The target was the tRNA threonylcarbamoyladenosine biosynthesis protein TsaE from Bacteroidota.

Target sequence: MPRQAYICHEESGLLSVAKNILNTCNSVRIFALYGDLGAGKTTLVKDFCKALGVAEPVSSPTFSLINEYAFPGGWVYHFDFYRIKREEEAYDIGVDEYFDSDHYSFIEWPERIPSLLPPEAAEIHLTVLPDDSRRIELIY

Starting nanobody (VHH) sequence: EVQLVESGGGLVQAGGSLRLSCAASGSISSRNIMGWYRQAPGKQRVVVASITTSGNTYYSNSVKGRFTISRDNAKNTVYLQMNSLKPEDTAVYYCWLTQPRSPDYWGQGTQVTVSS

Predicted structure:
Amino acid sequence: MPRQAYICHEESGLLSVAKNILNTCNSVRIFALYGDLGAGKTTLVKDFCKALGVAEPVSSPTFSLINEYAFPGGWVYHFDFYRIKREEEAYDIGVDEYFDSDHYSFIEWPERIPSLLPPEAAEIHLTVLPDDSRRIELIY
Amino acid sequence: EVQLVESGGGLVQAGGSLRLSCAASGSISSRNIMGWYRQAPGKQRVVVASITTSGNTYYSNSVKGRFTISRDNAKNTVYLQMNSLKPEDTAVYYCWLTQPRSPDYWGQGTQVTVSS
């Protein structure tokens, strides 16, 4: 599988990383974001939304499991599975309909839905480095 | 289920103007995106312009400055004002609507022909 890595020393650099990933993965719609709590997953999703032209505020979908954002090119579906206890909870909100829609999905905590994650999903791994910079690894 | 009805196409001389309309009816979400695609003979269908219910817009580079998209949310109707038309704008123009948890919907298309 193709791999690319980025080192980001400042939060302001994440928008450039988001744009580069979207350009590299121009046919990919589903992105699975891996990383520890506080690694910057939600911040990166906000920057993906900004790069795509979402004009409304973006926040984590705590209780609803999903937030839906419009931009002129389509929809962005932002999932956060941190709080689910069983994969069936994701199945019950119909994640397959979102994943099959040909609109963007950005999935936080995808390890909570291993059997529901499509094989065509690109993976983004965020790691906090010792100097507090971020390593972002794209696997697509 | 959503139905889209286009109107306003036709034949026009280069440099002229046309206004397309598309009315949506059926099970329409309060948040949606409407727009126009076009397909010239032998080519793929490509985006022309789109607009969200909040008024956020996109224009393809080939129409920027010449076309204006607008909408009436109360009527679920989108409009495309096409000015300074060129022969290369000749195509079938399709109304498009997308909303969450629903397939995309397409109109039947309206022909626009720009003669030189």

All structures and effects on binding described here were inferred by computation, and none was measured.

Round 1 changed the binder's N to D at position 32 in CDR1 and Q to D at position 99 in CDR3. Predicted binding was greatly reduced. Both amides had only grazed target W75, and with acids in their place the binder could not be positioned reliably. Added negative charge may have suited this acidic site poorly, but neither change was tested alone.

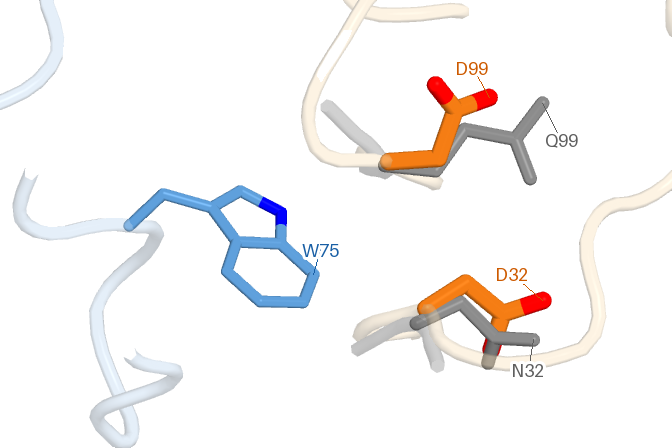
N to D at position 32 and Q to D at position 99, with old side chains in gray, new ones in orange and target W75 in blue. Throughout, dashed lines are the polar contacts of just the one model drawn; the description keeps to bonds found in a majority of the models.

Round 2 changed T to S at position 98 in CDR3, and the modelled interaction got stronger. Threonine had hydrogen-bonded to target W75 and H103 and rested against both. Serine kept the bond to H103 and bonded to W75 through the backbone, while binder W96 settled against target G73 and G74. Binder R31 switched its salt bridge from target E56 to E68, and some packing on target F71 and P72 was lost. Removing the methyl group may have let CDR3 sit more snugly. This design replaced the starting sequence as the template for further changes.

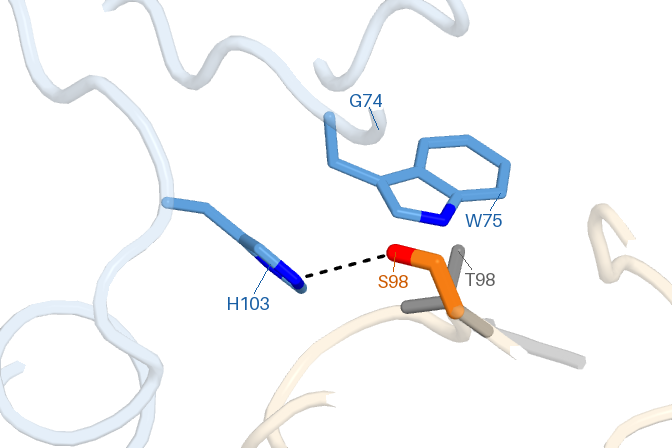
T to S at position 98, with target G74, W75 and H103.

In round 3, CDR3 received R to K at position 101 and D to T at position 104. The design was predicted to bind much worse. Lysine kept arginine's salt bridge to target E97 and its contacts with Y77 and Y98, but lost the hydrogen bond to the target's I93 backbone. Threonine lost aspartate's hydrogen bond to target H103. Either loss could have mattered, and preserving the positive charge did not protect the pair.

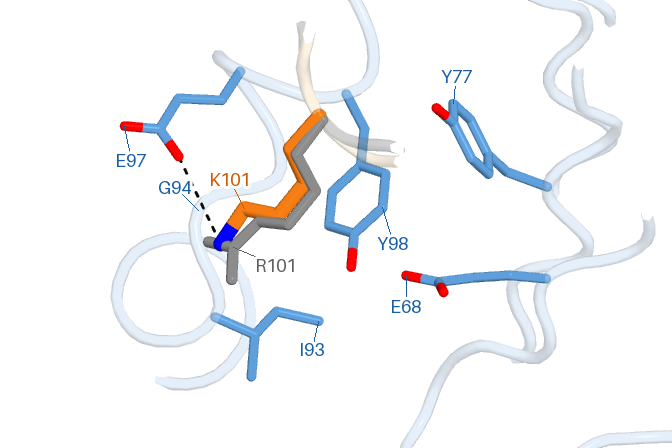
R to K at position 101, with target Y77, I93, E97 and Y98.

Round 4, R to F at position 31 in CDR1, was computed to be strongly unfavorable. Arginine had formed a salt bridge with target E68 and lain against W75, whereas phenylalanine only brushed W75. The rigid ring may have been unable to reproduce the packing of arginine's flexible chain.

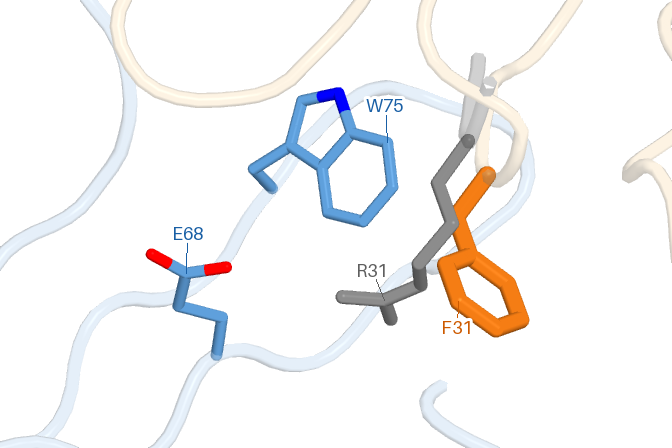
R to F at position 31, beside target E68 and W75.

Round 5 combined R to D at position 31 with P to R at position 100 in CDR3, and the modelled interaction became much weaker. Both positions still touched target W75, and the new R100 took over the salt bridge to target E68. Binder W96 lost target G74, although packing around target F71 and P72 increased. These contacts did not readily explain so large a drop. An acid near target E68, or the loss of proline's rigidity, may have been costly.

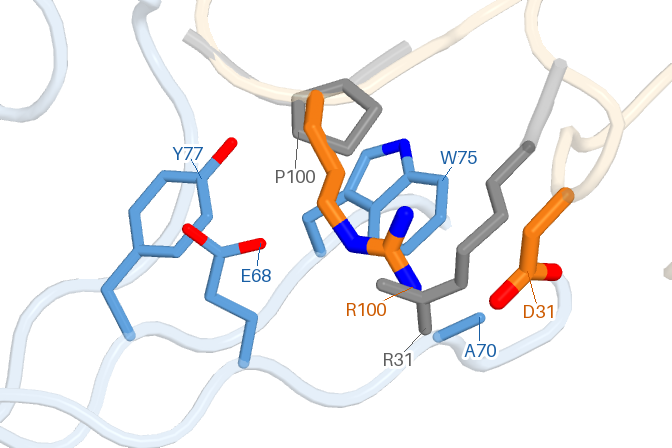
R to D at position 31 and P to R at position 100, with target E68, A70, W75 and Y77.

Round 6 changed R to H at position 101 and S to G at position 102, both in CDR3. Predicted binding fell sharply. Histidine stayed against target Y98 and hydrogen-bonded to E68, but gave up arginine's links to Y77, I93 and E97. Glycine lost serine's light touch on target S101 and H103. Hydrogen bonds also rearranged along the loop, and binder D104 let go of target H103. A shorter side chain next to a flexible glycine may have unsettled CDR3.

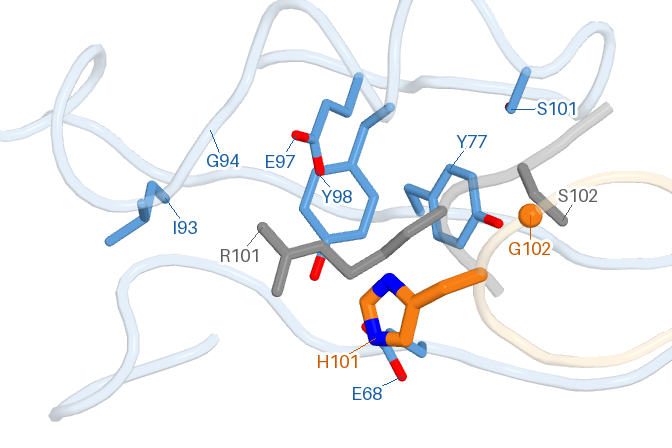
R to H at position 101 and S to G at position 102, with target E68, Y77, I93, E97, Y98 and S101.

With P to L at position 100 and D to E at position 104, the round 7 design was predicted to bind far worse. Leucine extended proline's packing from target W75 to E68 and Y77, but the longer glutamate lost the hydrogen bond to target H103. The binder shifted, and its W96 left target G73 and G74. Broader contact at one position apparently did not make up for a disturbed fit elsewhere.

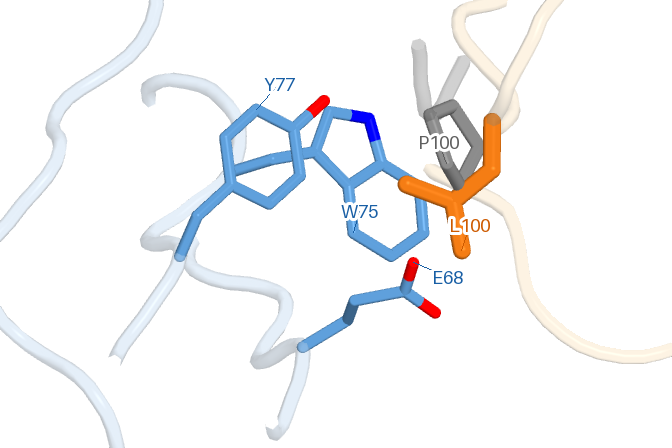
P to L at position 100, with target E68, W75 and Y77.

Round 8 paired Y to F at position 58 in CDR2 with S to Y at position 98. The pair was computed to be highly unfavorable. Binder Y58 had rested on target P72 and binder S98 had bonded to target W75 and H103, but no trustworthy arrangement emerged for the new complex. Crowding by tyrosine was a plausible cause, since serine had outperformed even threonine there, though the changes were not separated.

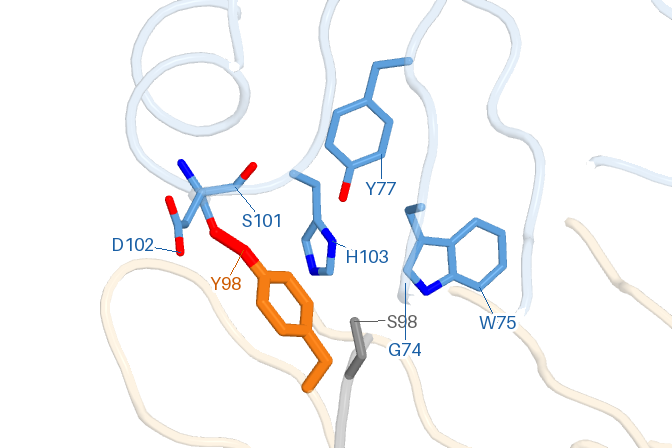
S to Y at position 98, with target G74, W75, Y77 and H103.

Round 9 introduced S to L at position 50 in CDR2 and R to L at position 101, and predicted binding was greatly reduced. L50 made fuller contact with target P72 than serine had. L101 lay against target E97 and Y98, but the salt bridge and hydrogen bonds of arginine disappeared. The binder also moved, losing its W96 packing and the backbone bond between its S98 and target W75. Nonpolar contact seemed a poor substitute for this polar network.

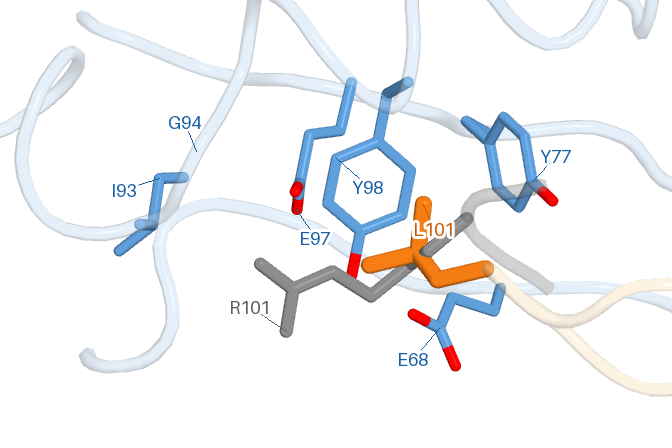
R to L at position 101, with target Y77, I93, E97 and Y98.

In round 10, Y to E at position 58 and P to E at position 103 in CDR3 made the modelled interaction weaker. E58 still touched target P72, but E103 lost proline's contact with target S101, and binder W96 came away from target G73 and G74. The missing proline or the extra negative charge could have been responsible.

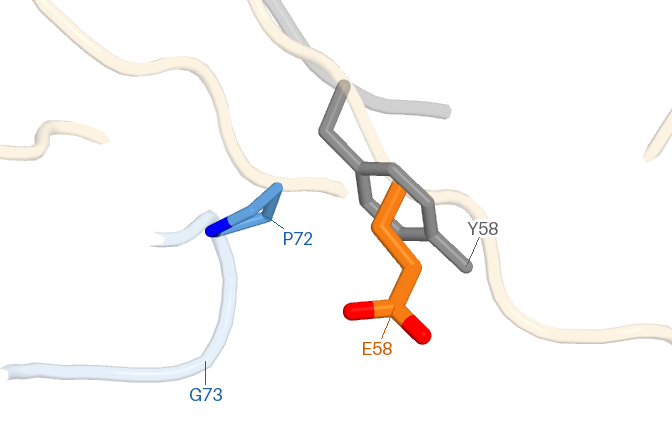
Y to E at position 58, beside target P72 and G73.

Round 11 changed I to V at position 33 in CDR1 and S to T at position 102. Predicted binding improved. Isoleucine had contacted target A70, G74 and W75, whereas the smaller valine sat against P72 and G74. Binder T52 gained packing on target F71 and P72, and binder R31 returned from target E68 to E56. Threonine at 102, like serine, only skimmed target S101 and H103. The contacts suggested a closer fit around the target's P72 loop, without establishing which change produced it. Both were carried into the new template.

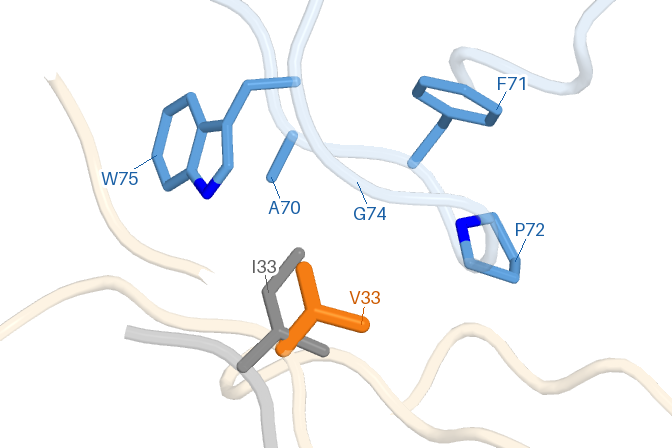
I to V at position 33, with target A70, F71, P72, G74 and W75.

Round 12 brought S to A at position 50 and R to N at position 101, and the design was predicted to bind much worse. Alanine touched target P72 but lacked the hydroxyl that had bonded to its backbone, and binder T52 also lost that proline. Asparagine retained the contacts with target Y77 and Y98 that arginine made in this template. The cost may therefore have come from the looser hold on P72, or from removing a positive charge near the target's acids.

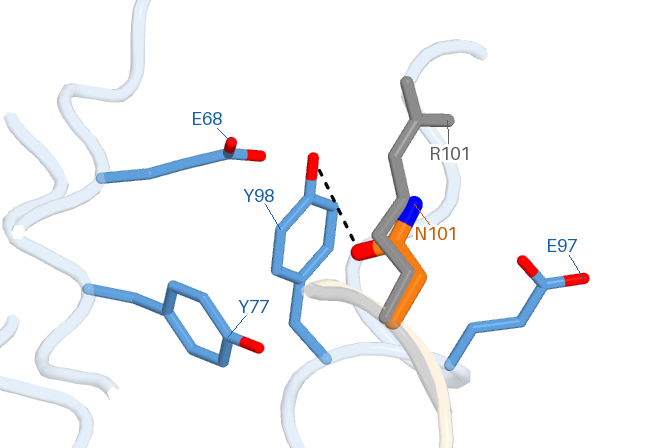
R to N at position 101, with target E68, Y77, E97 and Y98.

Round 13, S to G at position 54 in CDR2 together with Q to L at position 99, was computed to be favorable. Position 54 had no lasting contact with the target before or after. Glutamine had lightly touched target W75, Y77 and H103, and leucine only grazed W75 and H103. Elsewhere, binder V33 gained target F71 and binder P103 gained target S101. The changed residues' own contacts did not explain the gain, which may have come through loop shape. This design became the template.

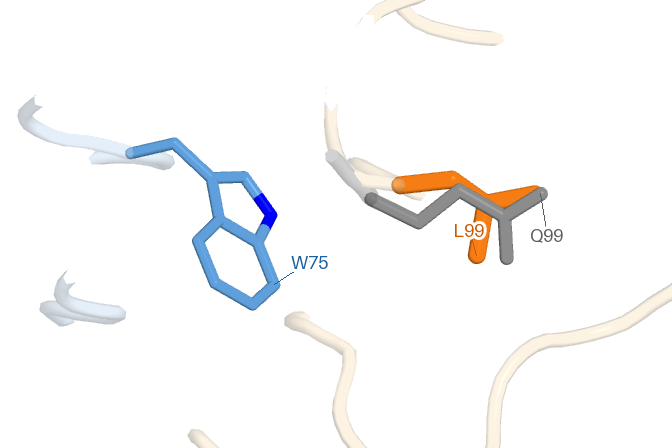
Q to L at position 99, beside target W75.

Round 14 changed R to I at position 31 and left predicted binding essentially unchanged. Isoleucine gave up the salt bridge to target E56 but stayed against W75. Set beside phenylalanine, which had lost most of that packing in an earlier template, this suggested that a suitable nonpolar contact mattered more than the salt bridge. The template kept arginine.

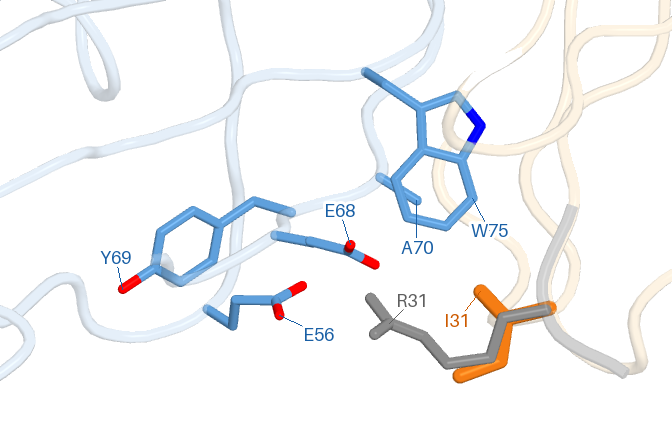
R to I at position 31, with target E56, E68 and W75.

After Y to H at position 58 in round 15, the modelled interaction was about as strong as before. Histidine lay against target P72 as tyrosine had, so either flat ring seemed able to cover the proline. Tyrosine was retained.

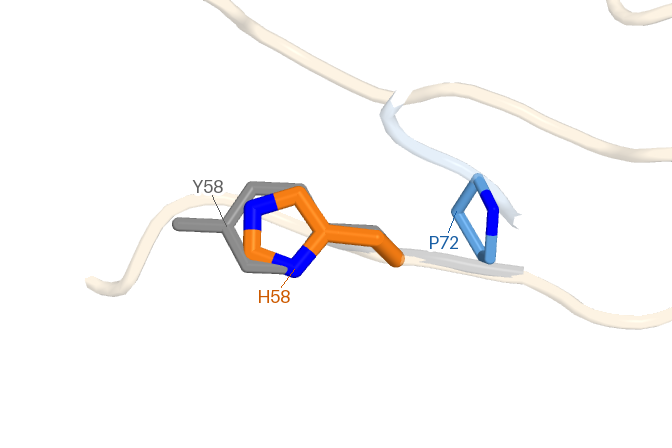
Y to H at position 58, beside target P72.

Round 16 changed P to K at position 100 and D to Q at position 104. Predicted binding was sharply reduced. Lysine kept contact with target W75 and added a salt bridge to E68, but glutamine lost the hydrogen bond to target H103. Binder V33, W96 and P103 also lost some packing. As in round 5, a salt bridge from position 100 was not enough, perhaps because the loop depended on proline for its shape.

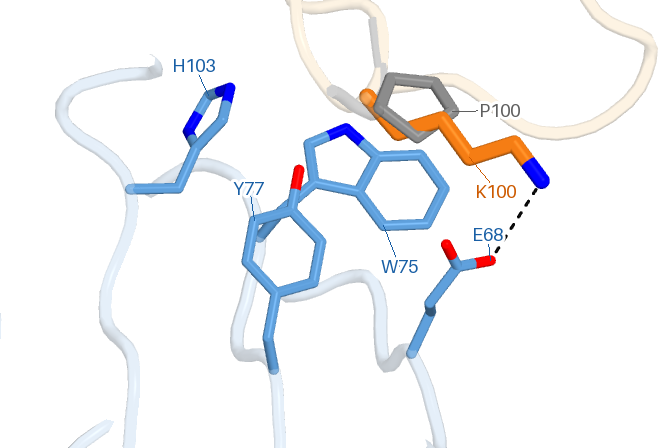
P to K at position 100, with target E68, W75, Y77 and H103.

The best design was the template from round 13, which had a confidently modelled interface and was predicted to bind far better than the start. It carried I to V at position 33, S to G at position 54, T to S at position 98, Q to L at position 99 and S to T at position 102.

Final sequence: EVQLVESGGGLVQAGGSLRLSCAASGSISSRNVMGWYRQAPGKQRVVVASITTGGNTYYSNSVKGRFTISRDNAKNTVYLQMNSLKPEDTAVYYCWLSLPRTPDYWGQGTQVTVSS

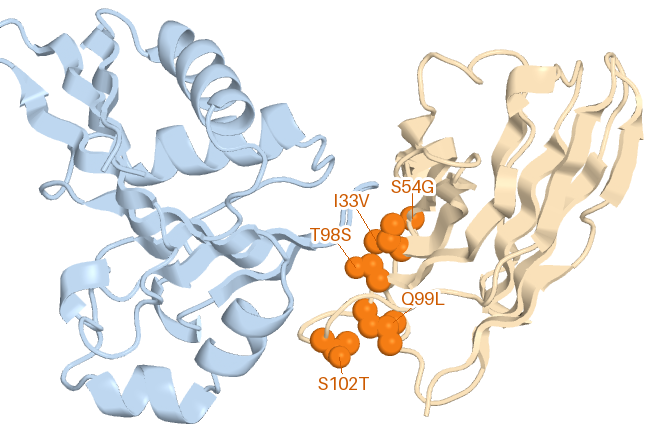
The whole final complex, with the target in pale blue, the binder in pale orange and side chains that differ from the start as orange spheres.

Overall, the predictions favored a binder that fitted closely around the target's F71 to G74 loop and the adjoining W75. On the binder, that meant a compact nonpolar valine at 33, small polar residues at 50, 52 and 56, and tryptophan at 96, with S50 and N56 hydrogen-bonding to the target backbone. Position 58 accepted a tyrosine or histidine ring over target P72. Position 31 accepted arginine or isoleucine against target W75, whereas phenylalanine fared badly.

In CDR3, the predictions favored a small serine at 98 bonding to target W75 and H103, prolines at 100 and 103 against target W75 and S101 respectively, arginine at 101 reaching target Y77, Y98 and a nearby glutamate, and aspartate at 104 bonding to target H103. Of these, only position 98 was tested alone, so the other preferences rested on paired changes. The predictions argued against bulk at 98, added acids facing this acidic surface, and replacement of binder P100, R101 or D104, even when the substitute made new contacts of its own.